Student: The target is a molybdenum cofactor carrier from a Gammaproteobacteria bacterium, or possibly one domain of it: MLTKIVSGGQTGVDRGALDAALELDFDCGGWCPLGRRAEDGPIAVRYPLTESESPRYEPRTEQNIVDSDATLIITGGRLEGGTRLTLELALQQNKPCLVIDLRQPLEFDQIKNWLTALNISILNIAGPRESKQPGIAEKTQKLVVELLTLTTHSLTTGASPTF

The starting minibinder, 88 residues long, is: DEVVRRLAERFGLSEEDARAIVEMLRRRGEPVVLAPARPLPGAGPVARETDDALYVISKDGRAEPLWANIPGAPLSPEEVARLQARYR

This is the structural model for those sequences.
Amino acid sequence: MLTKIVSGGQTGVDRGALDAALELDFDCGGWCPLGRRAEDGPIAVRYPLTESESPRYEPRTEQNIVDSDATLIITGGRLEGGTRLTLELALQQNKPCLVIDLRQPLEFDQIKNWLTALNISILNIAGPRESKQPGIAEKTQKLVVELLTLTTHSLTTGASPTF
Amino acid sequence: DEVVRRLAERFGLSEEDARAIVEMLRRRGEPVVLAPARPLPGAGPVARETDDALYVISKDGRAEPLWANIPGAPLSPEEVARLQARYR
């Protein structure tokens, strides 16, 4: 059963996934670069990310793949740059990887069944940064909110740490 | 070849990048192959009957699907053996 979302904290898909988790009070985290670097400046402290030892993006991308059960890549276009690297690293690490292309019809039951069949508990979510695909953060947030709603059946706060 | 083109198309890679990935996996003993899609149990009719899917054959002889937007089940040992012979 899915229990945690992780990402690298970059703009775009990374940020949209974290915003979705925070909106639903769903557990989230992940590694970010030393200095909490992202293209829009230092990542806000409300995102519960751990800094890696390197200011480079690649080491924390690899760590997020290693620390998760699977990687979901969300894109609205061609895989390039850091998103292509994510696919390469997931394949190299023998980790399950599913690519969702928003230019195609989206079927949430497919994603839900993938998570269930592989018994995925910690999901890494990755994709292009906002400057590469404007609007992708908002689209990702909406997608992940619906995904989390479909896969957990309940958002009860019996274990909520904030009340 | 066809695997490289399908990988490039399916994942939005250049053919050069797709070839590099396929070659890296092949050198590790984990070739990428094409085989008929096998949708996950309970997923409904999400995979097209005639559509091939990309699989990675792992060192332990399992073939795991590598699909964009269409998850699937691993191939049977018999299918893996046939594909290994075909893609040597």

What does the site look like?

Tutor: It includes a target helix bearing R84, L87, E88, L91 and Q92, a strand from C97 to D101, and another helix with W114 and L118. Nearby loops supply R78, L79, N94 and R103. All the structures and binding effects here are computed, not measured.

Student: What does W67M, in the binder's third strand, do?

Tutor: The mutant ranks better and becomes the baseline. The starting design has no reliable pose, whereas M67 rests against the target's L87 and L91. A flexible, nonpolar side chain plausibly suits those leucines, though there are no earlier contacts to compare.

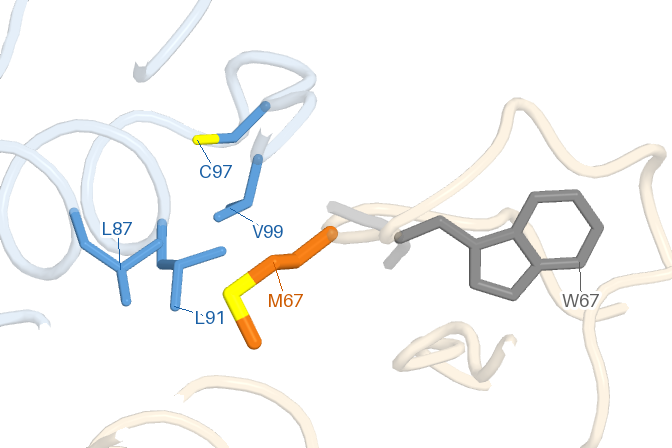
W67M near the target's L87, L91, C97 and V99, with the old side chain gray, the new one orange and target residues blue. Here and below, any dashes link polar atoms that lie close in one sampled model; the text follows the consensus of the predictions, so the two can differ.

Student: What about G12E, E64T and M67W together?

Tutor: This ranks far better, and all three edits carry forward. The binder shifts on the target. Loop residue 12 trades a backbone hydrogen bond with the target's L79 for packing against R78 and a salt bridge to R103, a natural pairing for glutamate. T64 touches the target's L118, where E64 had no lasting contact, and the restored W67 lies against V99 and D101 instead of the leucines. No single edit can take the credit.

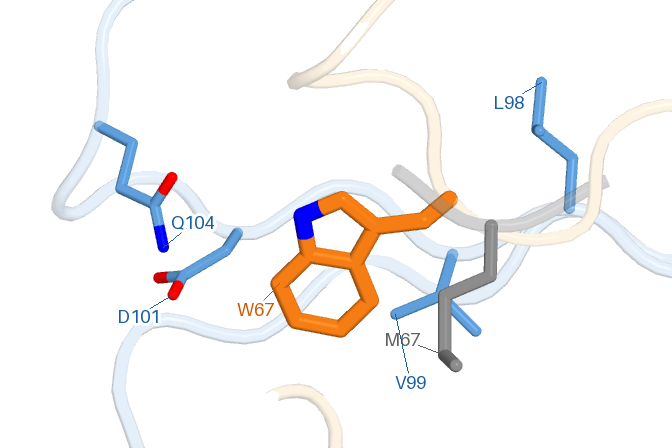
M67W beside the target's L98, V99, D101 and Q104.

Student: And F11Y, E12D and R62H?

Tutor: Expect a far weaker binder, with no dependable pose. In the baseline, F11 on the first helix nestles against the target's L79, L87 and V99, E12 pairs with R103, and R62 leans on L118. A hydroxyl among nonpolar residues, a shorter acid or the lost arginine could each be responsible.

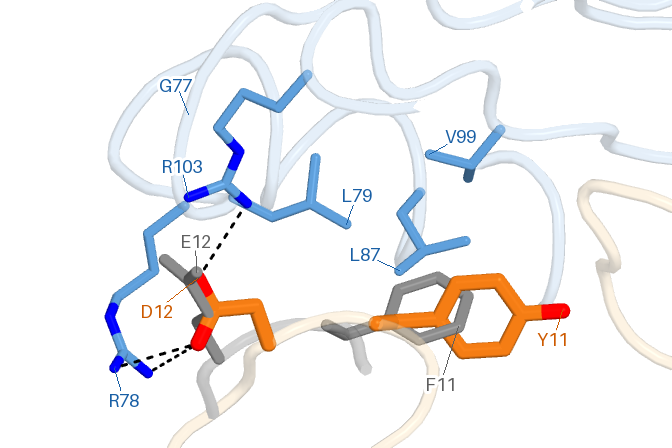
E12D and F11Y with the target's R78, L79, L87, V99 and R103.

Student: How do E30D and P31L fare, where a loop enters the first strand?

Tutor: They rank far better and give the new baseline. E30 only grazed the target's N94, P31 had no steady contact, and neither replacement has one, so their own contacts don't explain the gain. The pose moves: E12 gains a backbone hydrogen bond to the target's L79, while nearing the like-charged D101, and the binder's L13 also meets L79. Some packing elsewhere is lost. Perhaps the edits act through the binder's shape.

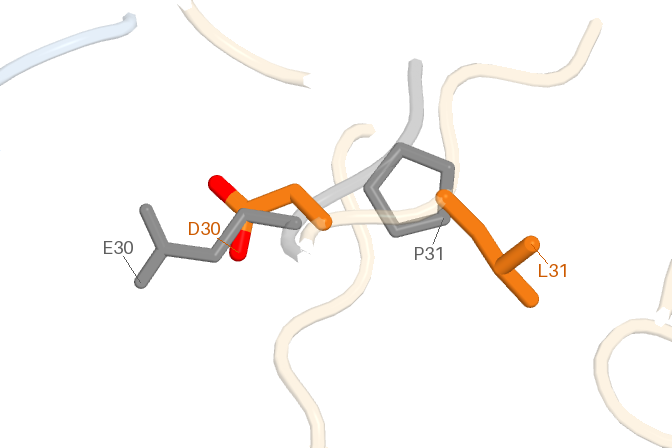
E30D and P31L, with no target residue close enough to draw.

Student: What happens with D52L, in the second strand?

Tutor: It ranks worse, so D52 stays. Neither side chain holds a contact with the target, yet the pose shifts. The backbone bond to the target's L79 passes from E12 to F11, and L13 leaves L79. Any effect is presumably indirect.

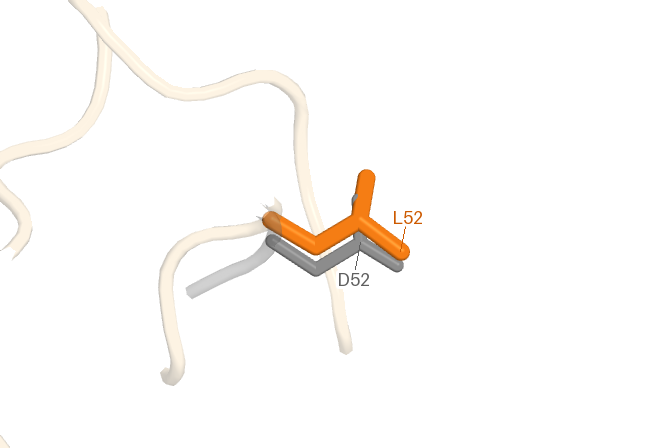
D52L, with no target residue within drawing range.

Student: And A68P, in the third strand?

Tutor: That is expected to be a much weaker binder. Both residues just brush the target's V99, but E12 loses its backbone bond to L79, and T64 comes away from N94 and K95. Proline restricts the backbone, which may distort this strand.

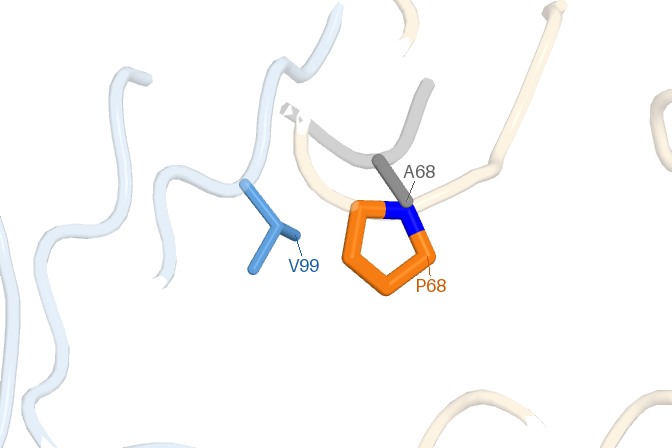
A68P next to the target's V99.

Student: What about D17L with L66D?

Tutor: The pair ranks far worse, and no convincing pose emerges. D17, on the second helix, had a salt bridge with the target's R84, which leucine cannot make. L66 sat against the target's L87, L91 and C97, a greasy patch poorly suited to aspartate. Either mismatch might suffice.

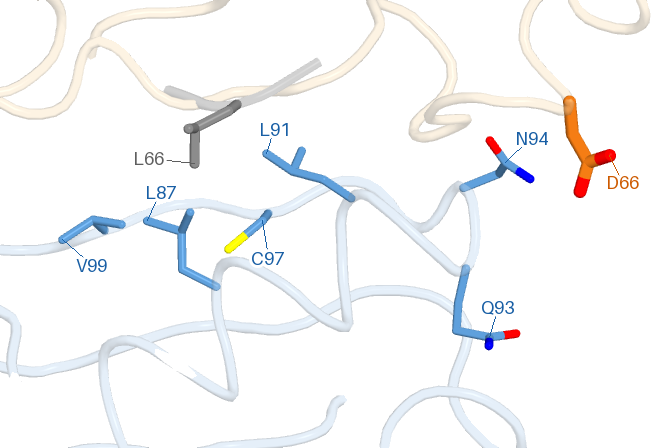
L66D, overlaid on the baseline pose, near the target's L87, L91 and C97.

Student: What does A68V do?

Tutor: It ranks far worse. Valine lightly touches the target's L98 as well as the V99 that alanine brushed, which hardly explains the drop. Taken with proline, it suggests that position 68 has little room for bulk.

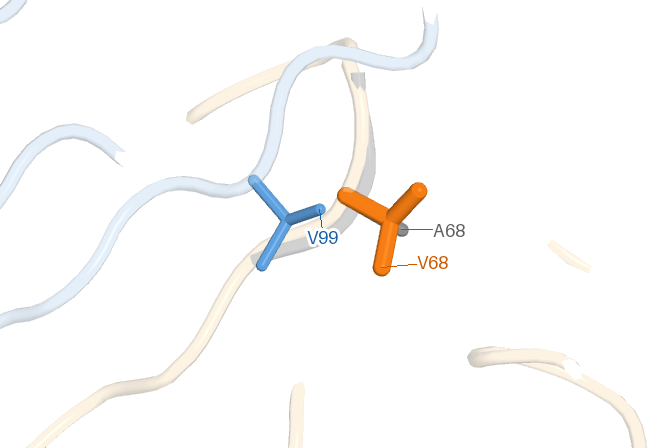
A68V alongside the target's V99.

Student: How about F11Y, E12I and M24Q?

Tutor: A far weaker binder is expected. Y11 keeps the target's V99 but swaps L79 for L87 and C97. I12 retains the backbone bond to L79 and packs against R78, V99 and D101, but has no charge for R103. On the second helix, Q24 scarcely reaches the target's E88 and Q92, where methionine packed. The binder's R28 also loses hydrogen bonds to L91 and N94. The added nonpolar contacts apparently don't compensate.

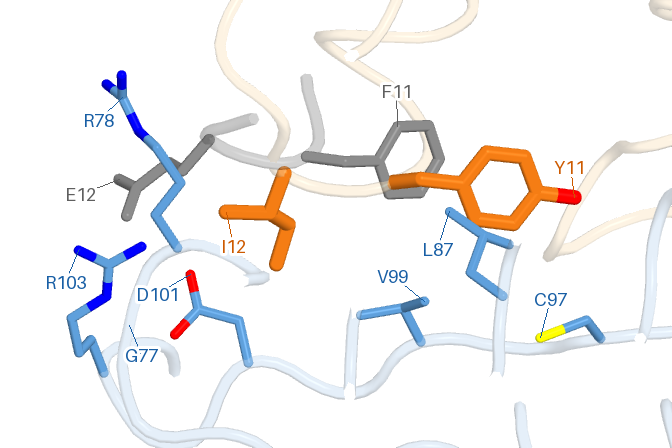
E12I and F11Y among the target's R78, L87, C97, V99, D101 and R103.

Student: And T64Y, L66V and P74V?

Tutor: This mutant ranks far worse and lacks a trustworthy pose. T64 lay against the target's N94 and K95, L66 against L87, L91 and C97, and the loop residue P74 against L118. Tyrosine may crowd its spot, valine at 66 may fall short, and losing proline may loosen the loop, but these effects can't be separated.

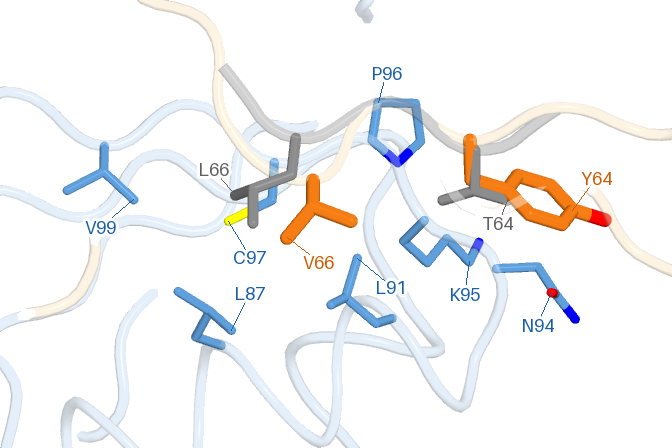
T64Y and L66V, overlaid on the baseline pose, near the target's L87, L91, N94, K95 and C97.

Student: What comes of A43L, L54Y and P71S?

Tutor: They are expected to make a much weaker binder, with no settled pose. A43 and L54 only skimmed the target's N113 and L91, respectively, while P71 fitted against L98, Q110 and W114. Proline rings pack well on tryptophan, so the small, polar serine is a suspect, though the two enlarged side chains could also interfere.

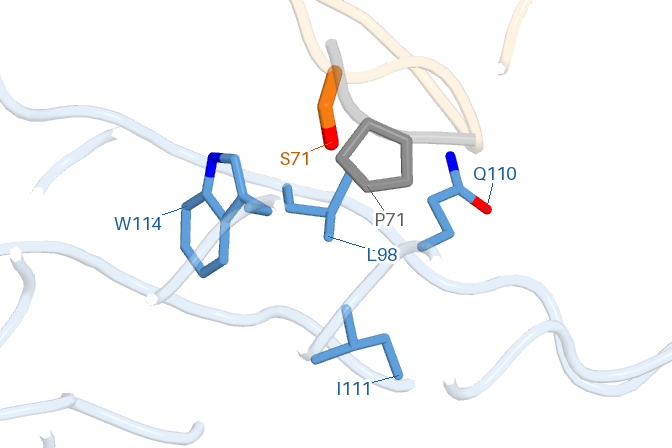
P71S by the target's L98, Q110, I111 and W114.

Student: What about L25E, on the second helix?

Tutor: It ranks far worse. L25 packed against the target's L91, and with glutamate the prediction finds no reliable pose. This edit comes alone, so it is firmer evidence, and the likely cause is a charge replacing a leucine-to-leucine contact.

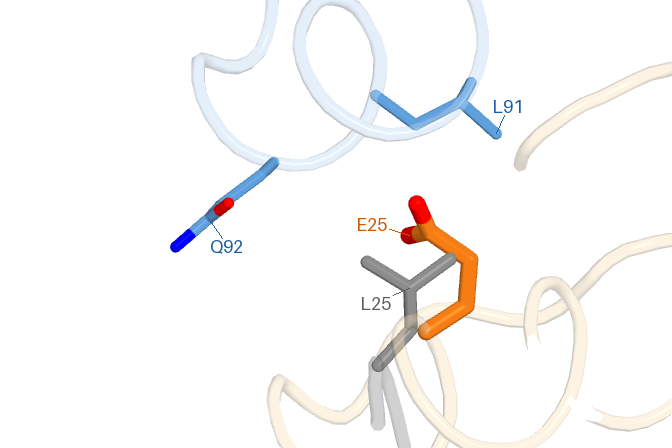
L25E near the target's L91 and Q92.

Student: And E12S with P74G?

Tutor: The expectation is a far weaker binder. S12 keeps the backbone bond to the target's L79 and hydrogen bonds to D101, but gives up R78 and the R103 salt bridge. G74 loses proline's contact with L118. The pose shifts, and the binder's L40 leaves the target's N113 and W114. Escaping the like charge of D101 seems not to repay those losses.

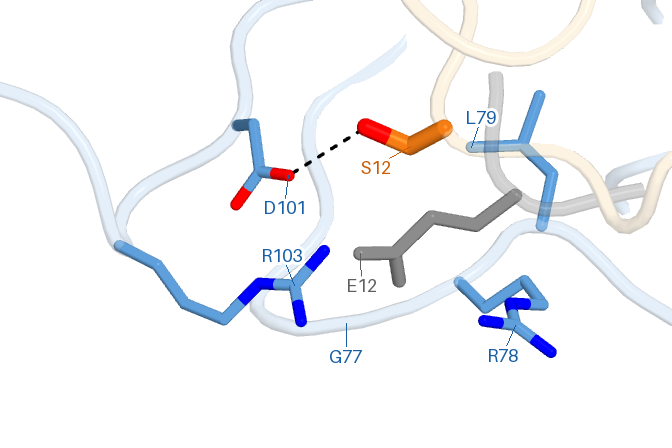
E12S with the target's R78, L79, D101 and R103.

Student: How do L54F and A68S compare?

Tutor: The mutant ranks about the same, so the baseline stays. F54 loses leucine's faint contact with the target's L91, which the binder's V56 now meets, and the backbone bond to L79 moves from E12 to F11. S68 brushes the target's L98 and V99, as valine did. That fits the idea that 68 needs to be small, although L54F could mask a cost.

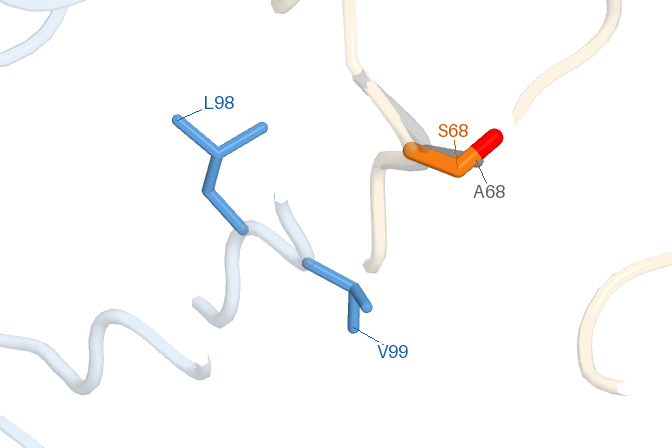
A68S beside the target's L98 and V99.

Student: What about E12D and D17K?

Tutor: They rank far worse, even though both new residues form salt bridges. D12 pairs with the target's R78 but loses R103 and the backbone bond to L79. K17 pairs with the target's E88 in place of R84. The particular partners seem to matter more than simply having charge pairs.

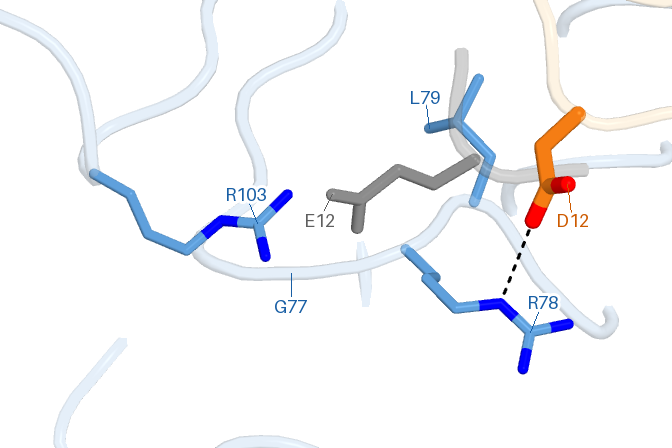
E12D near the target's R78, L79 and R103.

Student: Which design comes out best overall?

Tutor: The baseline set by E30D and P31L, which also carries G12E and E64T and has the original W67. It has a confidently predicted interface and ranks far better than the start: DEVVRRLAERFELSEEDARAIVEMLRRRGDLVVLAPARPLPGAGPVARETDDALYVISKDGRATPLWANIPGAPLSPEEVARLQARYR

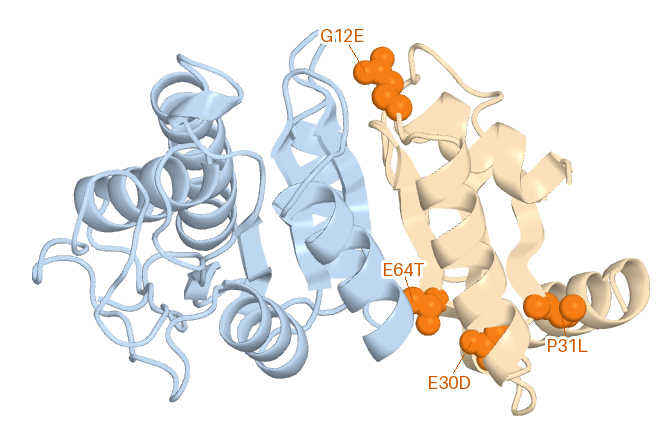
The whole final complex, with the target pale blue, the binder pale orange and side chains that differ from the start as orange spheres.

Student: So what does this target want from a binder?

Tutor: The predictions favor a strand lying along the target's own, with the binder's P65, W67 and N69 making backbone hydrogen bonds to C97 and V99. Around it they favor nonpolar side chains: L25 and L66 on the target's L91, F11 and L13 on L79, W67 on W114 and L118, and P71 and P74 on W114 and L118, respectively. They also favor acids at binder positions 12 and 17, with glutamate reaching the target's R103 and aspartate meeting R84, while the binder's R28 hydrogen bonds around L91, Q92 and N94.

They argue against charge at 25, proline or valine at 68, and leucine at 52. More tentatively, since those edits come in groups, avoid charge at 66, tyrosine at 11 and replacing either acid or the two loop prolines. Keep D30 and L31 too: even without steady target contacts, that pair is favored in the predictions.